# Shaping a nanobody against a DUF5071 protein

The target is a DUF5071 domain-containing protein from Bacillaceae.

Target sequence: MPLLPSLLEWIQDMNWPISEEVAELLLTFPKEIVPLIKDVLATNDDVWKYWCLEILVKRLPKELRKEFKVDLIRLVERSTADEKLEELDEIAYEILQMT

Starting nanobody: EVQLVESGGGLVQPGGSLRLSCAASGISISNLALAWYRQAPGKGRELVAGIIVSGSTYYADSVKGRFTISRDNAKNTLYLQMNSLRPEDTAVYYCAAGYFIDTLEQLENPDEFDYWGQGTLVTVSS

In silico complex, binder last:
Amino acid sequence: MPLLPSLLEWIQDMNWPISEEVAELLLTFPKEIVPLIKDVLATNDDVWKYWCLEILVKRLPKELRKEFKVDLIRLVERSTADEKLEELDEIAYEILQMT
Amino acid sequence: EVQLVESGGGLVQPGGSLRLSCAASGISISNLALAWYRQAPGKGRELVAGIIVSGSTYYADSVKGRFTISRDNAKNTLYLQMNSLRPEDTAVYYCAAGYFIDTLEQLENPDEFDYWGQGTLVTVSS
Repeated sequence: MPLLPSLLEWIQDMNWPISEEVAELLLTFPKEIVPLIKDVLATNDDVWKYWCLEILVKRLPKELRKEFKVDLIRLVERSTADEKLEELDEIAYEILQMT
Repeated sequence: EVQLVESGGGLVQPGGSLRLSCAASGISISNLALAWYRQAPGKGRELVAGIIVSGSTYYADSVKGRFTISRDNAKNTLYLQMNSLRPEDTAVYYCAAGYFIDTLEQLENPDEFDYWGQGTLVTVSS
């Protein structure tokens, strides 16, 4: 879906009036957004990372959440100071604990 | 820093018993899958026993009825009780833990595990 990367940019700032609706739409393409979310996790935009984890990854089926195992463990064990300030280690641990 | 530390290995005669312990630090084992693996000289690493996240236990056919895996979440420790030991049980025994391990197939795949101990040697010899 060529529009999915552009839609993911709306999650950068959850102050937009339609950001939750955009998140729900993205979740109707769960396999397709996995690599896009991984691209976000590779950026320095810690707020964007947080919302992708909180609003998208937490809502993915378990099989797809497993695709983030390495990324989540890195955040728990080796978050930067800025990532810790944005609570990325805490949200990553919460996701790892989900059954 | 996450650490898994095995203890309780040693030399024992055939028919004897040992209890292995794996103390975890830096992480709670409560929501992890847990396993004992072993590696004999010149052989690959093999699953001995495991507990998946749901709590179900699995054993290799070669140890069923002789070995018992258990955990104590309050002590953050995994155990392996080994009875009726045989010379073919001689190996280095490893403790392993991992996220998202829900099936026997996953327990049997060493790449699924996120944390490993350094191993404890069990030698069964007359």

Every structure and binding outcome here is a computed prediction, not a laboratory measurement.

## The CDR3 loop and its CDR1 neighbour

The first mutant is Y115V, in the nanobody's CDR3 (residues are numbered sequentially along each chain). Set against the starting design, its predicted binding is inferior. Tyr115 forms a hydrogen bond with the target's Glu77, whereas valine is short and has no hydroxyl to offer. That loss is a plausible cause, though the mutant cannot be placed reliably on the target. The starting design remains the incumbent, the best so far and the base for the next mutant.

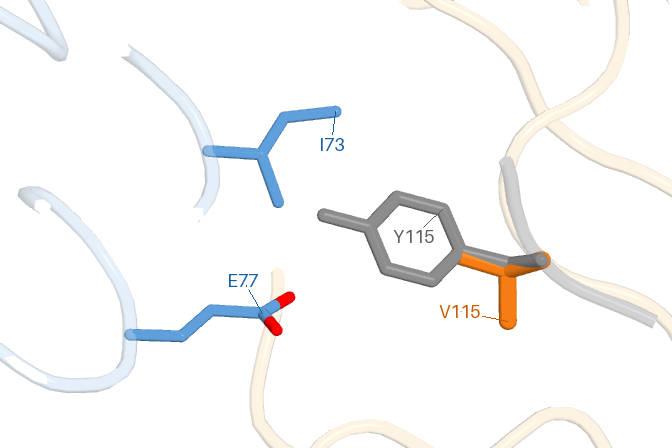
Y115V near target Ile73 and Glu77, with the old side chain in gray, the new one in orange and target residues in blue. In every panel, a dashed line is a polar contact in that particular model; the discussion ignores those that don't recur across predictions.

If the binder acquires N31T/F100Y, the complex is expected to be about as stable as before. In CDR1, Thr31 reproduces the hydrogen bond and packing that Asn31 has with target Gln97. In CDR3, Tyr100 lies against target Lys66, Lys69 and Leu96 as Phe100 does, trading a backbone hydrogen bond with Lys66 for a bond to the backbone of target Ile95. It looks like an even exchange, and neither replacement is kept.

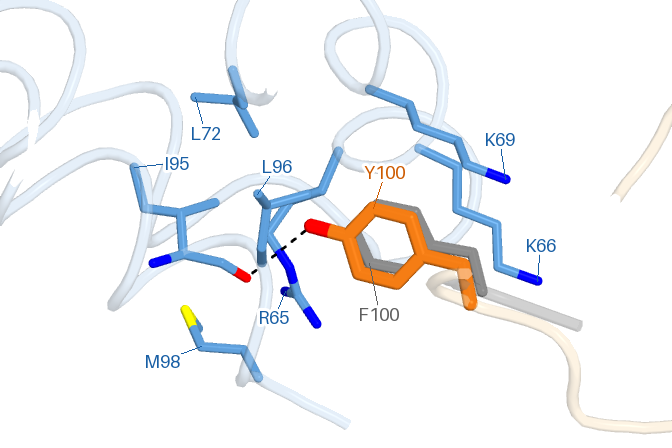
F100Y among target Lys66, Lys69, Ile95 and Leu96.

Modelling N31L/F100Q suggests poorer binding, so the incumbent stays. No dependable arrangement of the complex emerges. Leucine cannot make Asn31's side-chain hydrogen bond to target Gln97, and glutamine brings a polar amide to where Phe100 meets target Leu96. Either could matter, and this pair does not separate them.

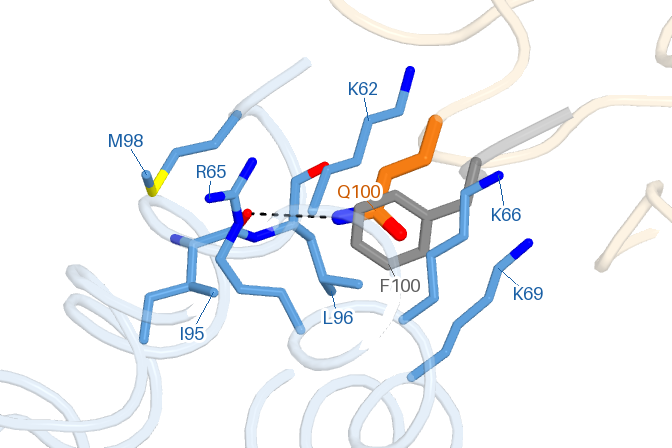
F100Q with target Lys66, Lys69, Ile95 and Leu96.

Against the incumbent, the CDR3 mutant D102G is far inferior in predicted binding and is dropped. Asp102 forms salt bridges with target Lys62 and Lys66, and with glycine there the binder has no clear position on the target. The likely cost is the negative charge facing these lysines, although glycine may also loosen the loop.

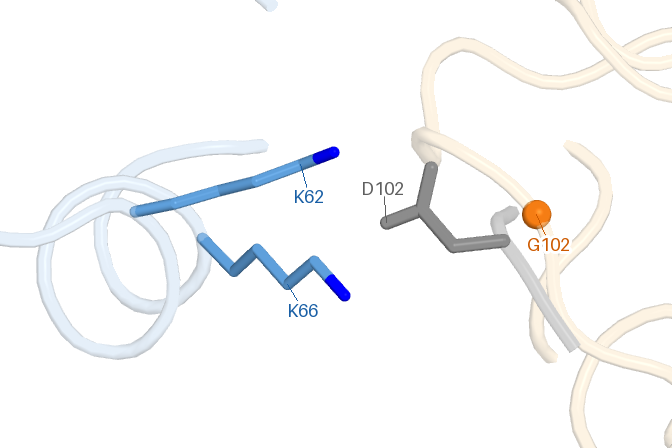
D102G, laid onto the earlier design's pose, beside target Lys62 and Lys66.

## The CDR1 side of the interface

With I27R in CDR1, the complex is predicted to be more stable. Ile27 has no consistent contact with the target, while Arg27 reaches target Tyr93. The binder's framework residue Glu1 also comes to rest against target Glu77. Arginine's length may let it span a gap that isoleucine cannot. This mutant becomes the incumbent.

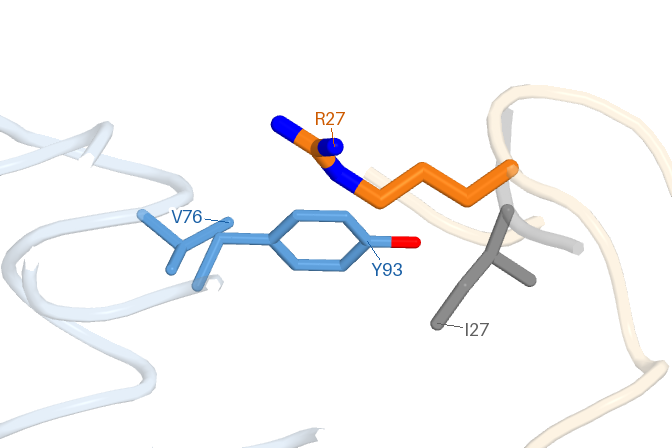
I27R near target Val76 and Tyr93.

The prediction for N31R points to poorer binding, and Asn31 stays. Asparagine hydrogen-bonds to target Gln97, while arginine bonds to that residue's backbone and lies against it. These contacts do not explain the decline.

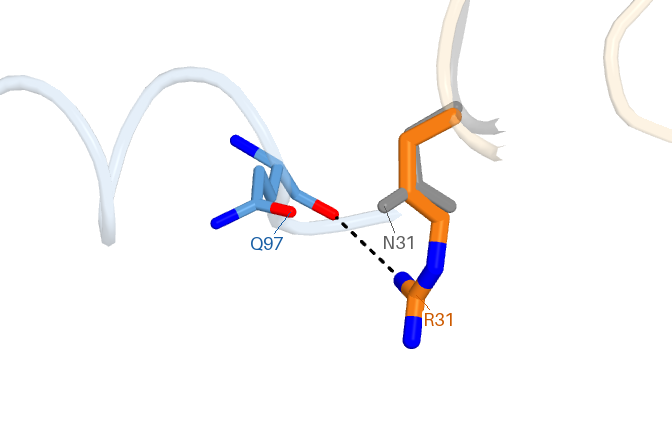
N31R beside target Gln97.

## Around the target's lysines

The CDR3 mutant E112D is indistinguishable from the incumbent in computed binding and is not carried forward. Glu112 and Asp112 both hydrogen-bond to target Lys69 through their own backbone, which probably explains why a shorter side chain makes little difference.

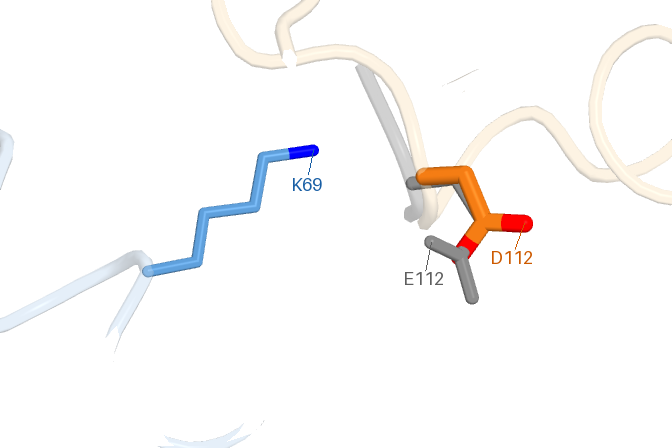
E112D beside target Lys69.

Give the binder F100M, and the modelled complex is more stable. Met100 touches the same target residues as Phe100: Lys66, Lys69 and Leu96. The gains appear nearby, where binder Tyr99 now meets target Tyr93 and binder Gln106 hydrogen-bonds to Lys66. A flexible, nonpolar methionine suits leucine and the hydrocarbon stems of lysines, and it may let the loop settle better than a rigid ring does. The incumbent now carries I27R/F100M.

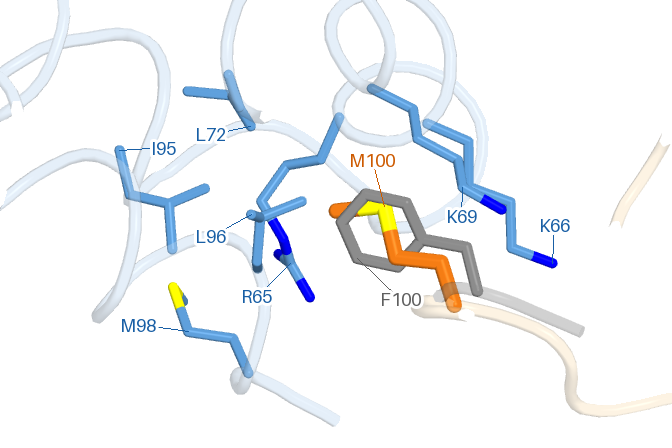
F100M among target Lys66, Lys69, Ile95 and Leu96.

Modelling Q106W, also in CDR3, suggests unchanged binding. Tryptophan gives up glutamine's hydrogen bond to target Lys66 and spreads across Lys62, Glu63 and Lys66. Binder Met100 and Asp114 gain packing with target Arg65 and Lys69 respectively, and the salt bridge to Lys66 passes from binder Asp102 to Glu112. The broader contact brings no predicted benefit, so Gln106 stays.

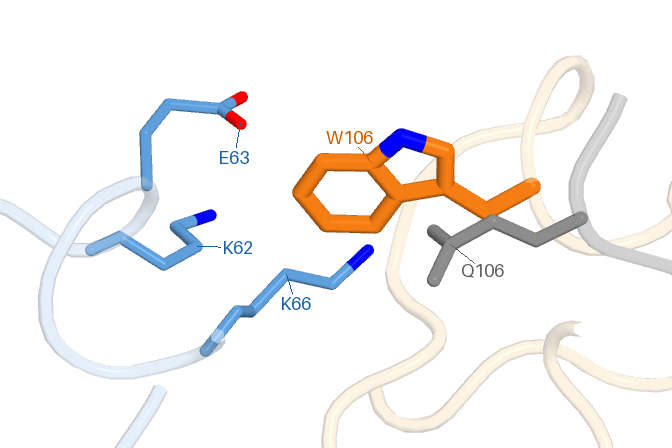
Q106W with target Lys62, Glu63 and Lys66.

Set against the incumbent, N31F/Q106E has superior predicted binding. Phe31 still rests against target Gln97 but loses asparagine's hydrogen bond. Glu106 replaces a neutral hydrogen bond with salt bridges to target Lys62 and Lys66. Binder Met100 adds a backbone hydrogen bond to Lys62 and contact with target Ile95, while binder Glu112 takes over from Asp102 at Lys66.

An extra acid facing the lysines is an appealing explanation, but neither replacement is tested alone, so the credit belongs to the pair. Both join I27R/F100M in the incumbent.

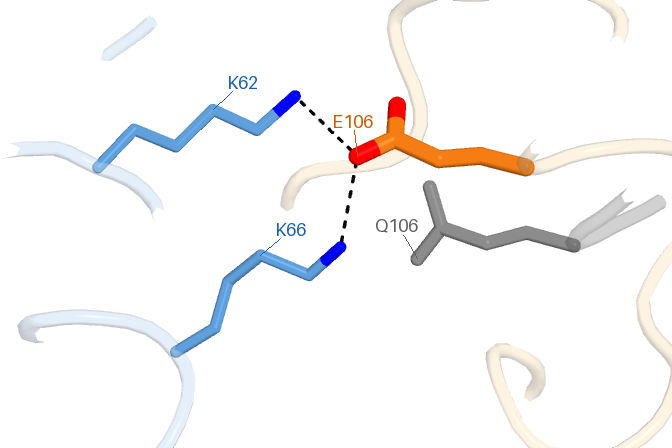
Q106E with target Lys62 and Lys66.

## The hydrophobic patch and its rim

If the binder takes on V53S/Y99K, the complex is expected to be far less stable, so the incumbent holds. Val53, in CDR2, only grazes target Thr99. Tyr99, in CDR3, nestles against target Ile73, Tyr93 and Leu96, and its backbone hydrogen-bonds to Lys69. The mutant yields no trustworthy binding geometry. A positive charge on a hydrophobic patch beside the target's lysines is the natural suspect, though V53S may contribute.

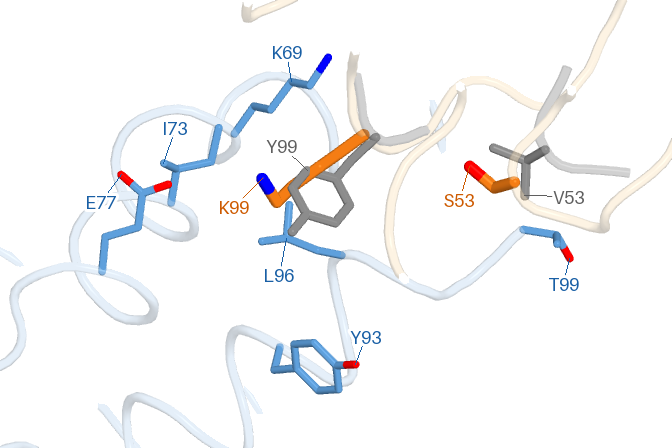
V53S/Y99K with target Lys69, Ile73, Tyr93, Leu96 and Thr99.

For Y99W, the calculation suggests essentially unchanged binding. Trp99 keeps the backbone bond to target Lys69 and covers Ile73, Tyr93 and Leu96 as tyrosine does. The patch seems content with either large aromatic side chain, and Tyr99 is retained.

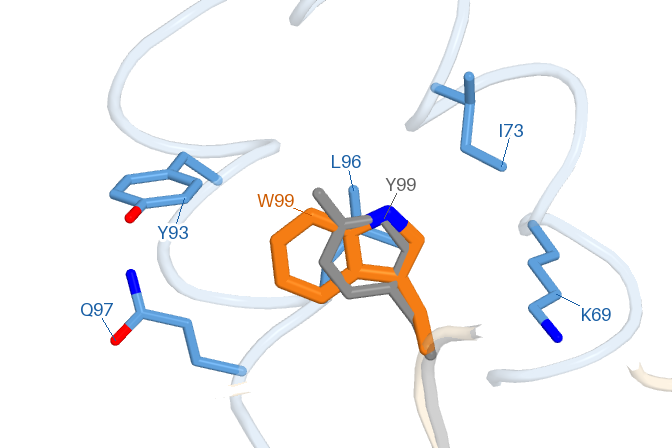
Y99W among target Lys69, Ile73, Tyr93 and Leu96.

Next to the incumbent, Y115N is inferior in predicted binding and is set aside. Asn115 loses tyrosine's hydrogen bond to target Glu77 and finds no lasting partner. Binder Arg27, which in the incumbent now leans on target Val76, loses that contact, and binder Met100 trades target Lys69 for Arg65. Asparagine can donate hydrogen bonds, so this result, together with Y115V, suggests that the position needs tyrosine's reach.

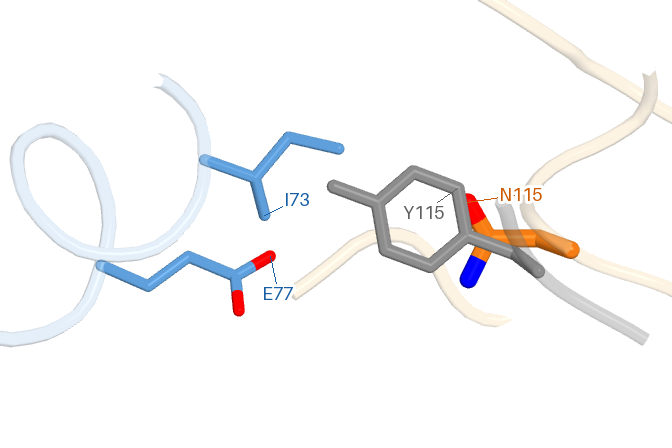
Y115N near target Ile73 and Glu77.

With R27M, the modelled complex is about as stable as before, and Arg27 stays. Methionine lacks arginine's contact with target Val76 and makes no steady substitute. Binder Glu1 also parts from target Glu77, removing both some packing and an unfavourable meeting of negative charges. These effects may offset each other.

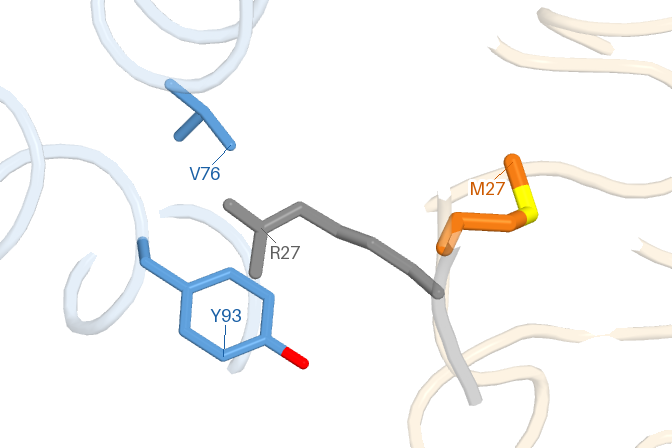
R27M near target Val76 and Tyr93.

Modelling Y99D suggests far poorer binding, and the replacement is discarded. Asp99 keeps the backbone bond to target Lys69 and still touches Leu96, but it loses Ile73 and Tyr93. Binder Glu1, Arg27 and Met100 also lose their respective packing with target Glu77, Val76 and Ile95. New contacts from binder Met100 to target Arg65 and from binder Asp114 to Lys69 evidently do not compensate. Since the backbone bond survives, the value of position 99 appears to lie largely in a ring that covers the hydrophobic surface.

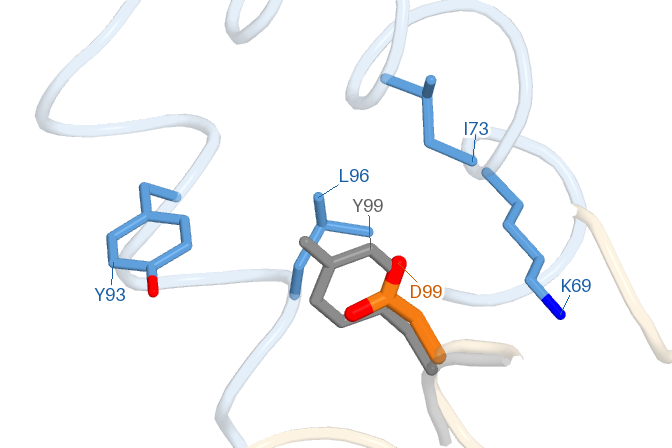
Y99D among target Lys69, Ile73, Tyr93 and Leu96.

## The flanks in CDR1 and CDR3

The F31Y/E112R mutant cannot be told apart from the incumbent in predicted binding, and neither replacement is adopted. Tyr31 sits against target Gln97 as Phe31 does. Arg112 keeps the backbone bond to target Lys69 but loses glutamate's salt bridge to Lys66, which binder Asp102 picks up. Target Lys62 loses its bonds to binder Met100 and Glu106, and binder Arg27 leaves target Val76. The binder's acids may partly cover for one another, though the contacts do not fully explain the tolerance.

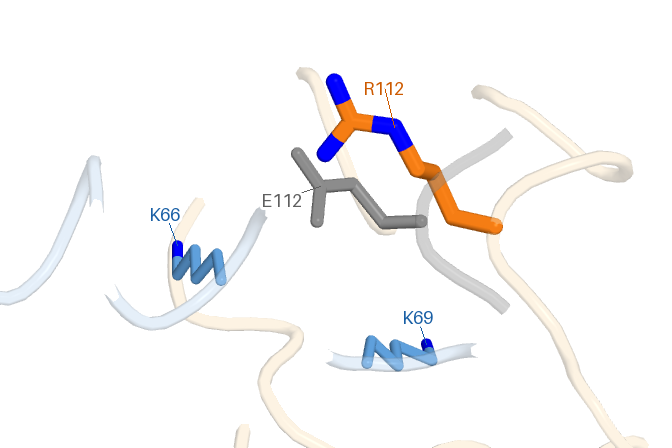
E112R beside target Lys66 and Lys69.

Should the binder acquire R27L, the complex is expected to be about as stable as before, leaving the incumbent in place. Leu27 has no persistent target contact where Arg27 touches Val76. Binder Glu1 again parts from target Glu77, and binder Tyr99 loses target Tyr93. As with methionine, relief of charge repulsion may balance the lost packing. Arginine's own contact seems dispensable in this background, despite its earlier advantage over isoleucine.

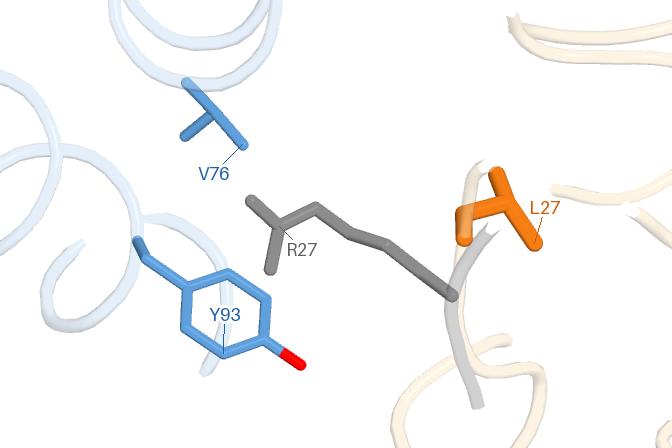
R27L near target Val76 and Tyr93.

## The whole interface

The best design of the series carries I27R/N31F/F100M/Q106E. Its predicted binding is far better than that of the starting nanobody, and its interface is modelled with moderate confidence.

Final nanobody: EVQLVESGGGLVQPGGSLRLSCAASGRSISFLALAWYRQAPGKGRELVAGIIVSGSTYYADSVKGRFTISRDNAKNTLYLQMNSLRPEDTAVYYCAAGYMIDTLEELENPDEFDYWGQGTLVTVSS

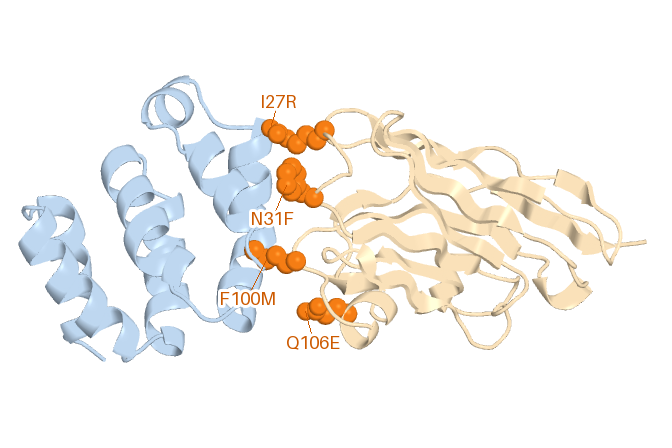
The final complex, with the target in pale blue, the binder in pale orange and the side chains that differ from the start as orange spheres.

The predictions favour a binder whose CDR3 combines hydrophobic cover with negative charge. Position 99 wants a large aromatic side chain, tyrosine or tryptophan, over the target's Ile73, Tyr93 and Leu96. At position 100, flexible methionine does better than phenylalanine among the target's lysine stems and Leu96. Position 115 does best with tyrosine, which reaches target Glu77.

Facing the target's Lys62, Lys66 and Lys69, the favoured design presents the acids Asp102, Glu106, Glu112 and Asp114. The evidence is most direct for Asp102. Glu106 improves the prediction in a pair with Phe31, Asp114 is never varied, and position 112, which bonds through its backbone, is tolerant.

CDR1 allows more freedom. Arginine is preferred to isoleucine at position 27, but methionine and leucine do about as well in the final background, and position 31 accommodates an aromatic ring against target Gln97. The predictions argue against a charged residue at binder position 99, glycine at 102, short side chains at 115 and arginine at 31.